The target was an aldehyde dehydrogenase family protein from Marinobacterium.

Target sequence: MHTTVTLDIQATAIWEAWNRRGFADRCQLLGPILEQLPAHAEAAATVRLAKQLLQDAAALEPVIALPGPTGESNELYLTGRGVVLVLGNEQSTHSLITCQLLAALACGNAVALHWPEQAEWSSALVDACHQSGVPKGALVLSEATSSKDLLQTPDLRLVISSGTPEHIIALNRTLAAQDGVLIQLVAETDTTNCPQLVSPDFLLRLVTEKTRTINTTAVGGNATLLELGSSAV

Starting nanobody, numbered sequentially along the chain: DVQLVESGGGLVQAGGSLRLSCAASGFTYPSLLDYWGRQAPGKGREWVSGIGFDGSTKAYAKSVKGRFTISRDNAKNTLYLQMNNLKPEDTALYYCARVVYGSTKREYWGQGTQVTVSS

Computed backbone of the complex, before any changes:
Amino acid sequence: MHTTVTLDIQATAIWEAWNRRGFADRCQLLGPILEQLPAHAEAAATVRLAKQLLQDAAALEPVIALPGPTGESNELYLTGRGVVLVLGNEQSTHSLITCQLLAALACGNAVALHWPEQAEWSSALVDACHQSGVPKGALVLSEATSSKDLLQTPDLRLVISSGTPEHIIALNRTLAAQDGVLIQLVAETDTTNCPQLVSPDFLLRLVTEKTRTINTTAVGGNATLLELGSSAV
Amino acid sequence: DVQLVESGGGLVQAGGSLRLSCAASGFTYPSLLDYWGRQAPGKGREWVSGIGFDGSTKAYAKSVKGRFTISRDNAKNTLYLQMNNLKPEDTALYYCARVVYGSTKREYWGQGTQVTVSS
């Protein structure tokens, strides 16, 4: 019996809670997993790459103050995109999948991992994440027989994949043909050098930018103070 | 040499329109946010409009929403501000700014272009 991965209202609420922890808190939770990775040939390199990704992800947390008129504070901040699917295949390495998965989690996303070619290894990785404190609704291991069913997961926002250029082109066409919110694709076609993973842009593709305006008017802004009970900045 | 260079400012009557451009060059780090700010004579700087990394997220200060439109041409690495229905209170030095990721210096600023709106 195979169960298609489905997101329900409960999984959405867990995603939002995971996202709200902040980058630094998530990275602090994820760091110890690096000492409990399932065995693989490149383990030392994986730890080194993942440590760098977690450090870089934590650096995304500080808000960026924007100048504004008197009585306002405008801020730029970053959040996760939502539900992310990490797809492995026979060209994927343990290092690549580990880094992709940990980066997506660090950025505040809920992650489904699908790598049937390495099912036992993937199960051990997911178990290690859960034992370290990643909520079960923030990371799931897919038991689907094919990735095709997973692409129809409700609220899917991002697919992280690797494979031949032909595979990536076909995947992109499938995603573009679906109704609803555009699902972005982050893909590696060179699994030896992993140019996307090591690019300065990689983590930025796993988050979205938001701006907010906070009213900072002093006593003269009584209505705002009474409604919000605070002033920011 | 990292540069942000604004153009398109000038003198315009109230109700008129202007389009500002900001040419970016020399950046090696990715942009988190490109934005326009302005500073009226004797006043503090204020944020006007910003556009995020992927170009889909756009935000506007309340005072300009509905009148100003931000856009970016990635092929030309150029940021734009279309300003319609200009008012005398829009008179200011308009500058572009870029916030980057991965560098110890996070913000870069242009020198600005003057916009003067006569009543």

All structures and outcomes here were computed, and none was confirmed by experiment.

The first variant made the change E107Q in the binder's CDR3, where E107 had no steady contact with the target. Predicted binding went down against the starting design, which remained the reference. The variant could not be placed reliably on the target, and the contacts did not explain the loss.

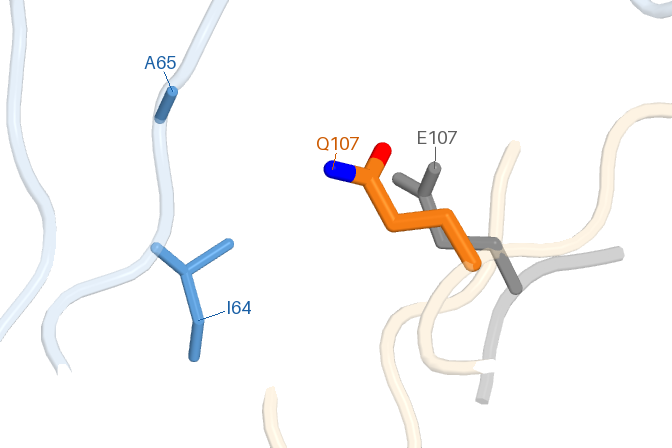
E107Q is shown near target I64 and A65, with the old side chain gray, the new one orange and target residues blue. Only one of the repeated predictions is pictured each time, with dashes for its possible hydrogen bonds; some don't hold up in repeat predictions, and the text doesn't count them.

F53P and R106G came next. In CDR2, F53 rested against target L204 and E209 and made a backbone hydrogen bond to E209, while R106 in CDR3 grazed target P62 and I64. The variant was expected to bind less tightly than the reference. Its pose was uncertain, but proline removes both an aromatic ring and a backbone NH, and glycine loosens a loop, so either change could have contributed.

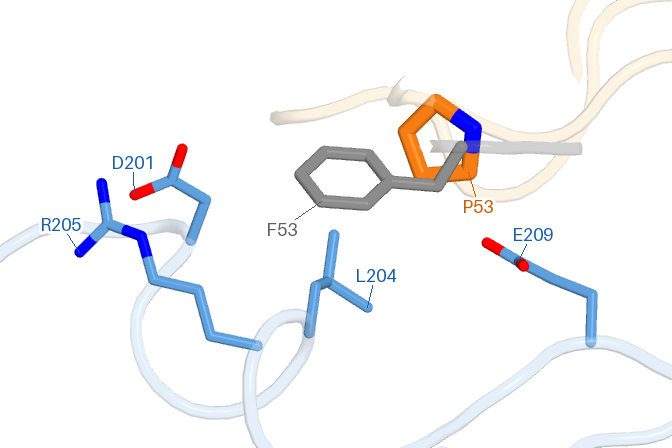
F53P is shown with target D201, L204, R205 and E209.

F53D replaced the same ring and was paired with A59V, at a CDR2 alanine that touched target T211. Adding the pair made predicted binding much weaker. No dependable pose emerged. Aspartate plausibly suited neither the target's greasy L204 nor its acidic E209, though the valine's share was unknown.

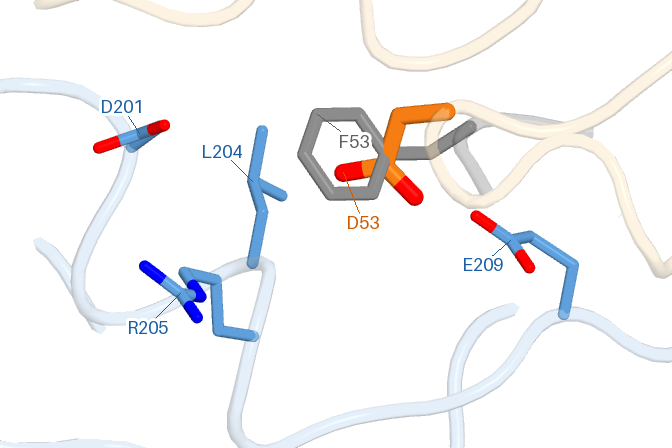
F53D is shown beside target D201, L204, R205 and E209.

S56R altered a CDR2 serine with no lasting target contact. With arginine in place, the binder was modelled to hold the target more loosely than the reference did. Its placement was unresolved, leaving no structural explanation.

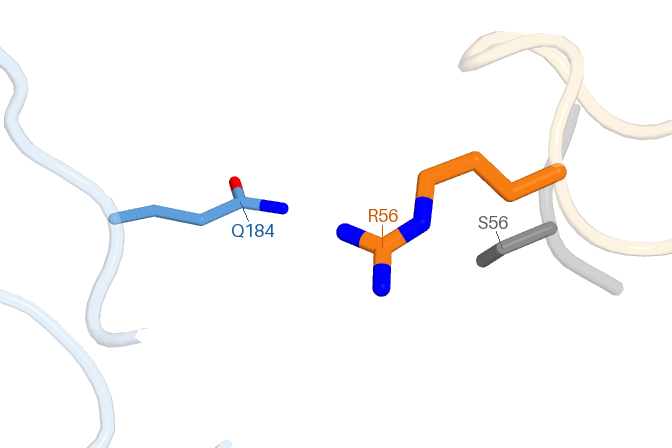
S56R is shown with target Q184.

G52N and R106Y changed two lightly engaged binder residues: G52 in CDR2 brushed target E209, and R106 brushed target P62 and I64. The computed verdict was strongly destabilizing for binding. No trustworthy geometry was available. A side chain at position 52 may have disturbed the loop carrying F53, but the two effects could not be separated.

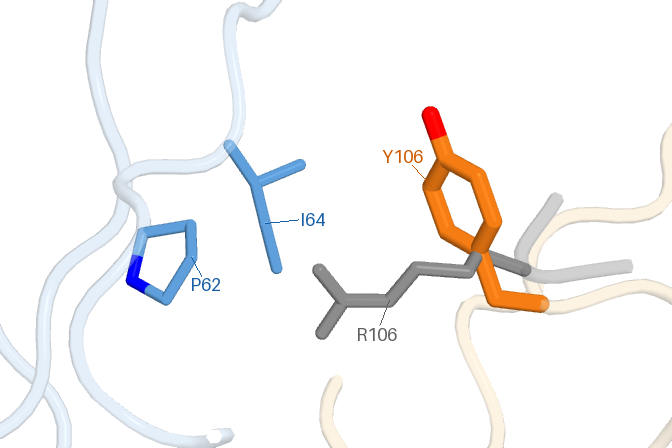
R106Y is shown with target P62 and I64, with the variant laid onto the reference pose.

Y101L was then combined with R106Y. In CDR3, Y101 hydrogen-bonded to the backbone of target D56 and lay against target L60 and L204. The pair appeared to impair predicted binding. New contacts could not be assigned, but leucine lacks tyrosine's hydroxyl and broad ring, a plausible cost alongside any effect of R106Y.

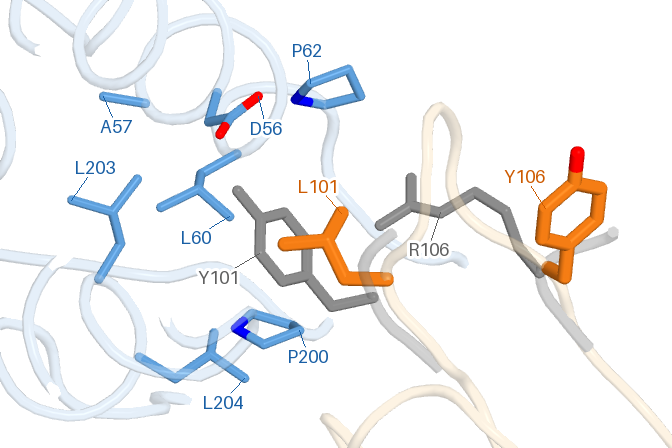
Y101L and R106Y are shown with target D56, L60, P62 and L204.

The following variant carried P30W, Y35W, G52I and T57N. In CDR1, P30 sat against target P200, D201 and L204, and Y35 against target L66 and P67. In CDR2, T57 leaned on target E209, which G52 only skimmed. Predicted binding went down sharply. The model found no convincing arrangement, perhaps because several larger side chains crowded the interface.

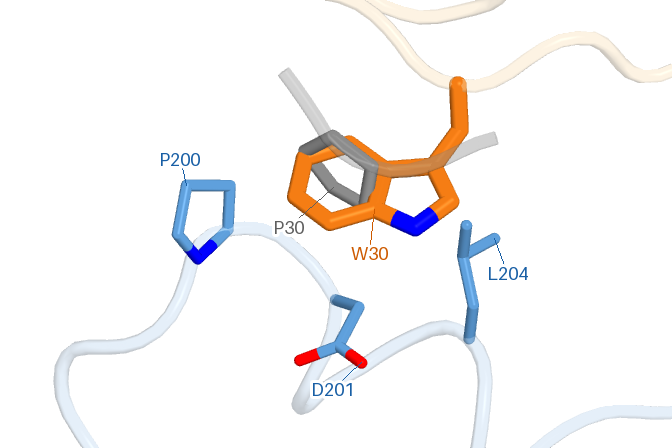
P30W is shown with target P200, D201 and L204.

L32Y alone replaced a CDR1 leucine that contacted target L204. This variant was expected to bind less tightly than the reference. Its contacts remained uncertain, although a larger, more polar ring may have fitted this hydrophobic spot poorly.

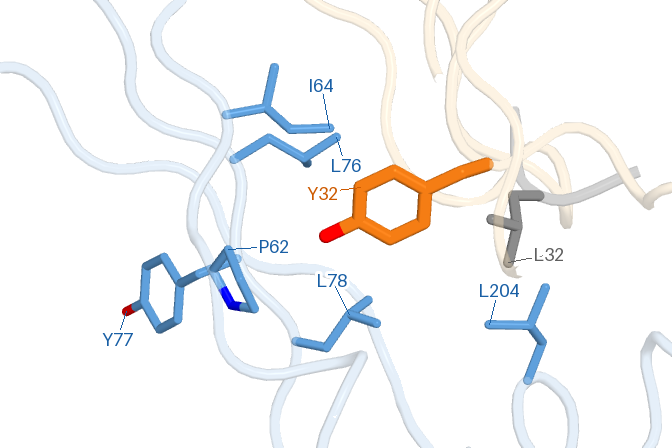
L32Y is shown among target P62, I64, L76, Y77, L78 and L204.

K105R exchanged one basic residue for another in CDR3, where the lysine had no consistent partner. Adding it made predicted binding tighter. R105 lay against target P62 and hydrogen-bonded to the backbone of target A59, L60 and P62. Since the charge was unchanged, the likely advantage was arginine's flat guanidinium group, which can reach several carbonyl oxygens at once. The pose also shifted: binder L33 met target I64, binder Y101 settled against target D56, and binder G55 gained a backbone hydrogen bond to target E209. This variant became the reference.

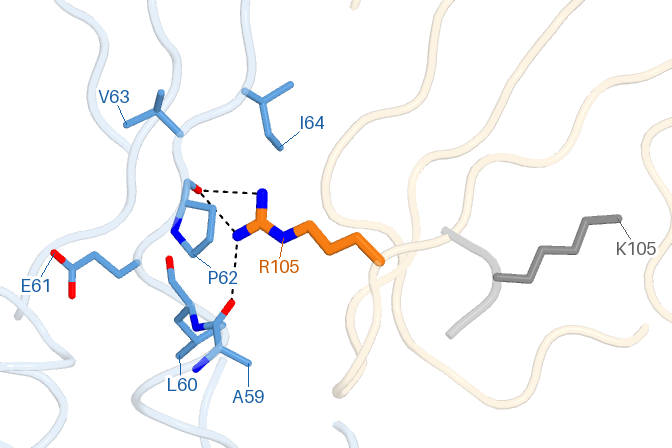
K105R is shown with target A59 through I64, with the preceding binder laid onto the variant's pose.

On that background, F53N was paired with G102R. Binder F53 now nestled among target L78, L204, V207, T208 and E209, while G102 in CDR3 just reached target A59. With both changes, the binder was modelled to bind far more loosely. No reliable pose resulted, and this pair alone could not show which change was responsible.

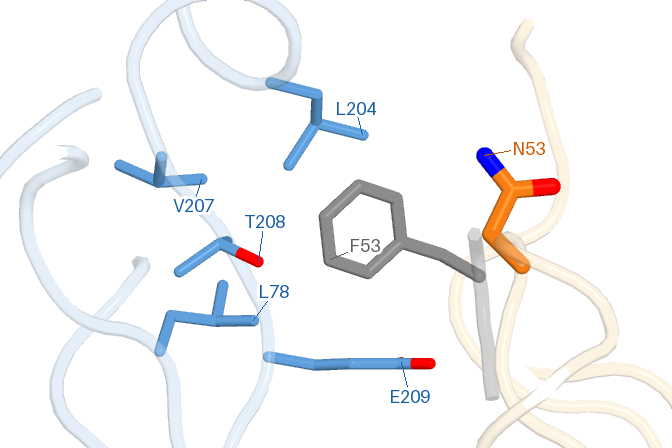
F53N from the paired variant is laid onto the reference pose beside target L78, L204, V207, T208 and E209.

F53N was next made by itself, removing the ring from those same neighbors. The computed verdict was strongly destabilizing for binding. The pose was again uncertain, but the loss evidently did not require G102R. A small polar amide probably could not replace phenylalanine against the target's L78, L204 and V207.

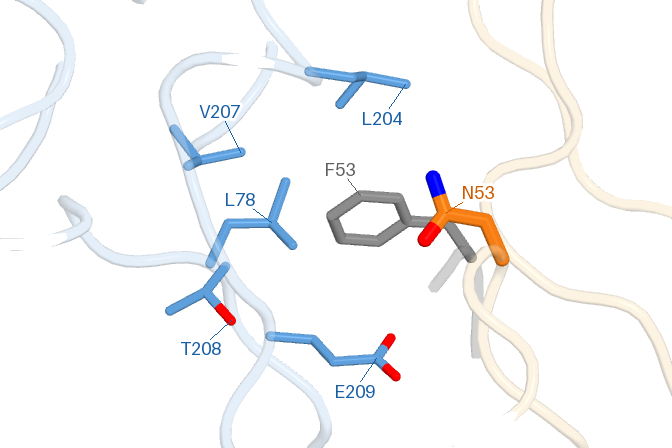
F53N alone is laid onto the reference pose beside target L78, L204, V207, T208 and E209.

Y29H, L33M, G52A and G55S came together. In CDR1, Y29 grazed target P200, and L33 contacted target I64 and L66. In CDR2, G52 skimmed target L76 and E209, and the G55 backbone hydrogen-bonded to E209. The set appeared to impair predicted binding severely. No clear pose was obtained. Losing two glycines might have strained CDR2, though the CDR1 changes could also have mattered.

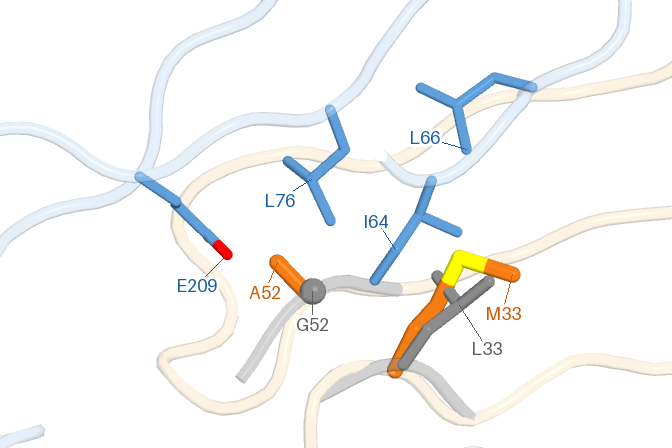
L33M and G52A are laid onto the reference pose with target I64, L66, L76 and E209.

D54R and G55K put positive charges into CDR2. Binder D54 hydrogen-bonded to target T208 and lay against the similarly charged target E209, the partner of the G55 backbone. Predicted binding went down. In a shifted pose, R54 hydrogen-bonded to target Q184, E209 and the backbone of L204, R205 and V207, but approached positively charged target R81. K55 found no steady partner. Despite some gains elsewhere, binder F53 lost target L78 and V207, and binder L33 lost target L66. Repulsion and lost hydrophobic packing may have outweighed the new bonds.

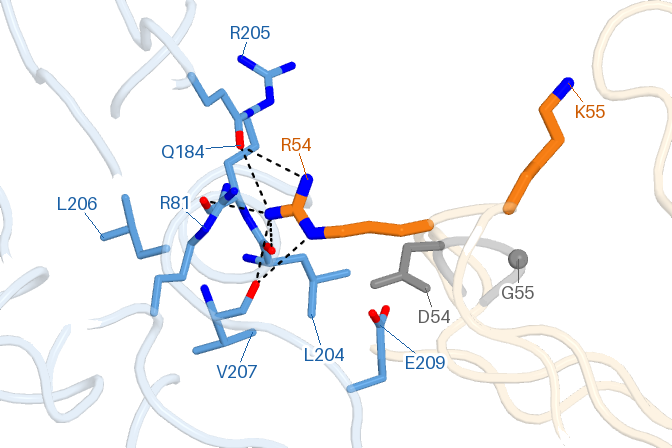
D54R and G55K are shown with target R81, Q184, L204 through V207 and E209.

D54R was also tried with P30W, at the CDR1 proline resting on target P200, D201 and L204. The variant was expected to bind less tightly than the reference. W30 kept the latter two contacts, while binder Y29 took up P200. R54 again bonded to the target backbone but sat near target R81, and target E209 traded its hydrogen bond with binder G55 for one with T57. The recurring charge conflict was a plausible cause, though D54R was never isolated.

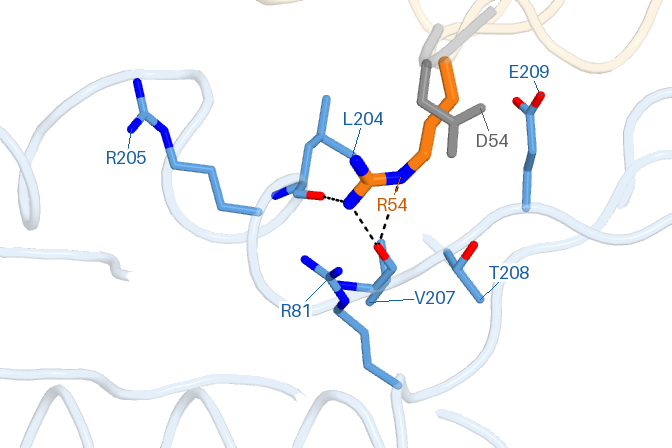
D54R is shown with target R81, L204, R205, V207, T208 and E209.

L32V and T57Q followed. Binder L32 touched target I64 and L204, while binder T57 lay against target L76, E209 and T211 and made a backbone hydrogen bond to E209. Adding the pair made predicted binding much weaker. The complex was too uncertain to read. Valine may have been too short, or glutamine too long to sit along the target strand.

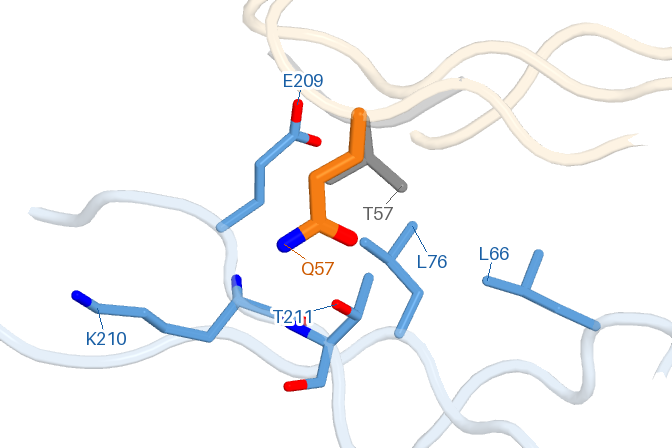
T57Q is laid onto the reference pose with target L66, L76, E209, K210 and T211.

Another variant combined L33V, D54S, A59G and G102R. Binder L33 contacted target I64 and L66, and binder D54 adjoined target T208 and E209. The binder's A59 touched target L66, and its G102 grazed the target's A59. With these changes, the binder was modelled to bind more tightly. The pose moved, and S54 hydrogen-bonded to target E209 through both side chain and backbone. V33 kept target I64, G59 brushed target P67, and R102 remained marginal. Binder Y35 gained target P67 and a bond to the backbone of target A65, while binder G55 and S56 lost their bonds to E209. Replacing acid-to-acid repulsion with a hydrogen bond probably helped, but no single change could be credited. All four joined K105R in the new reference.

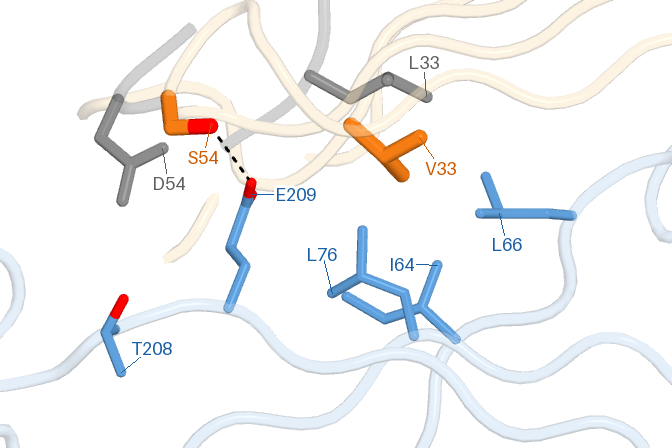
D54S and L33V are shown with target I64, L66, L76, T208 and E209.

V100T and E107M changed CDR3, where V100 had no steady contact and E107 only skimmed target G229. The computed verdict was stabilizing for binding, and both were kept. T100 still lacked a partner, and M107 merely brushed target S231 and V233. However, binder R102 formed a salt bridge with target D56 and binder Y101 gained target A59, while binder Y29 lost target P200. The benefit may therefore have been indirect, through the seating of CDR3.

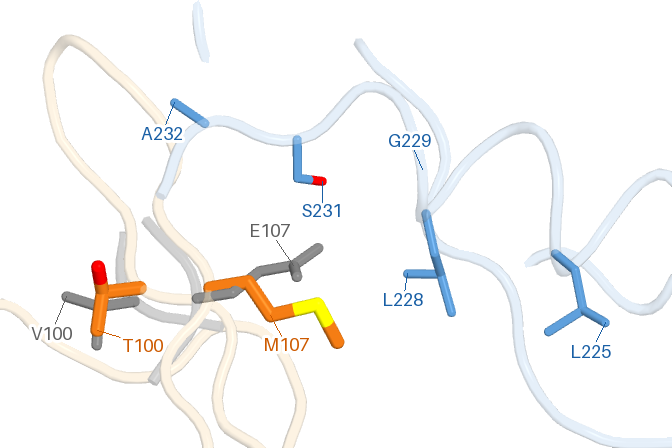
E107M and V100T are shown with target L225, L228, G229, S231 and A232.

This last variant was the best overall, carrying L33V, D54S, A59G, V100T, G102R, K105R and E107M. It was predicted to bind far better than the starting design, with moderate confidence in the modelled interface.

Final sequence: DVQLVESGGGLVQAGGSLRLSCAASGFTYPSLVDYWGRQAPGKGREWVSGIGFSGSTKGYAKSVKGRFTISRDNAKNTLYLQMNNLKPEDTALYYCARVTYRSTRRMYWGQGTQVTVSS

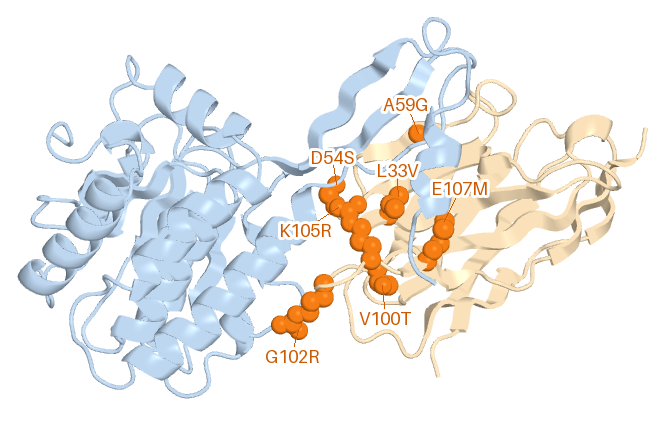
The whole final complex is shown with the target pale blue, the binder pale orange and side chains that differ from the start as orange spheres.

The predictions favored a binder with a hydrophobic ring at position 53, against target L78, L204 and V207, and small hydroxyl-bearing residues at 54 and 57 to bond with target E209. In CDR3, they favored arginine at 105 for the backbone of target A59, L60 and P62, with tyrosine at 101 and, in the final context, arginine at 102 engaging target D56. In CDR1, the preferred design kept P30 against target P200, D201 and L204, aliphatic residues at 32 and 33 against target I64, and Y35 along target A65 and P67. Framework W47 and Y60 added contacts with target L225 and P67, respectively.

The clearest change to avoid was F53N, followed by L32Y, S56R and E107Q, each disfavored alone. On weaker evidence from combined changes, the predictions also disfavored proline or aspartate at binder position 53, arginine at 54 near target R81, tryptophan at 30, and replacing the glycine at 52.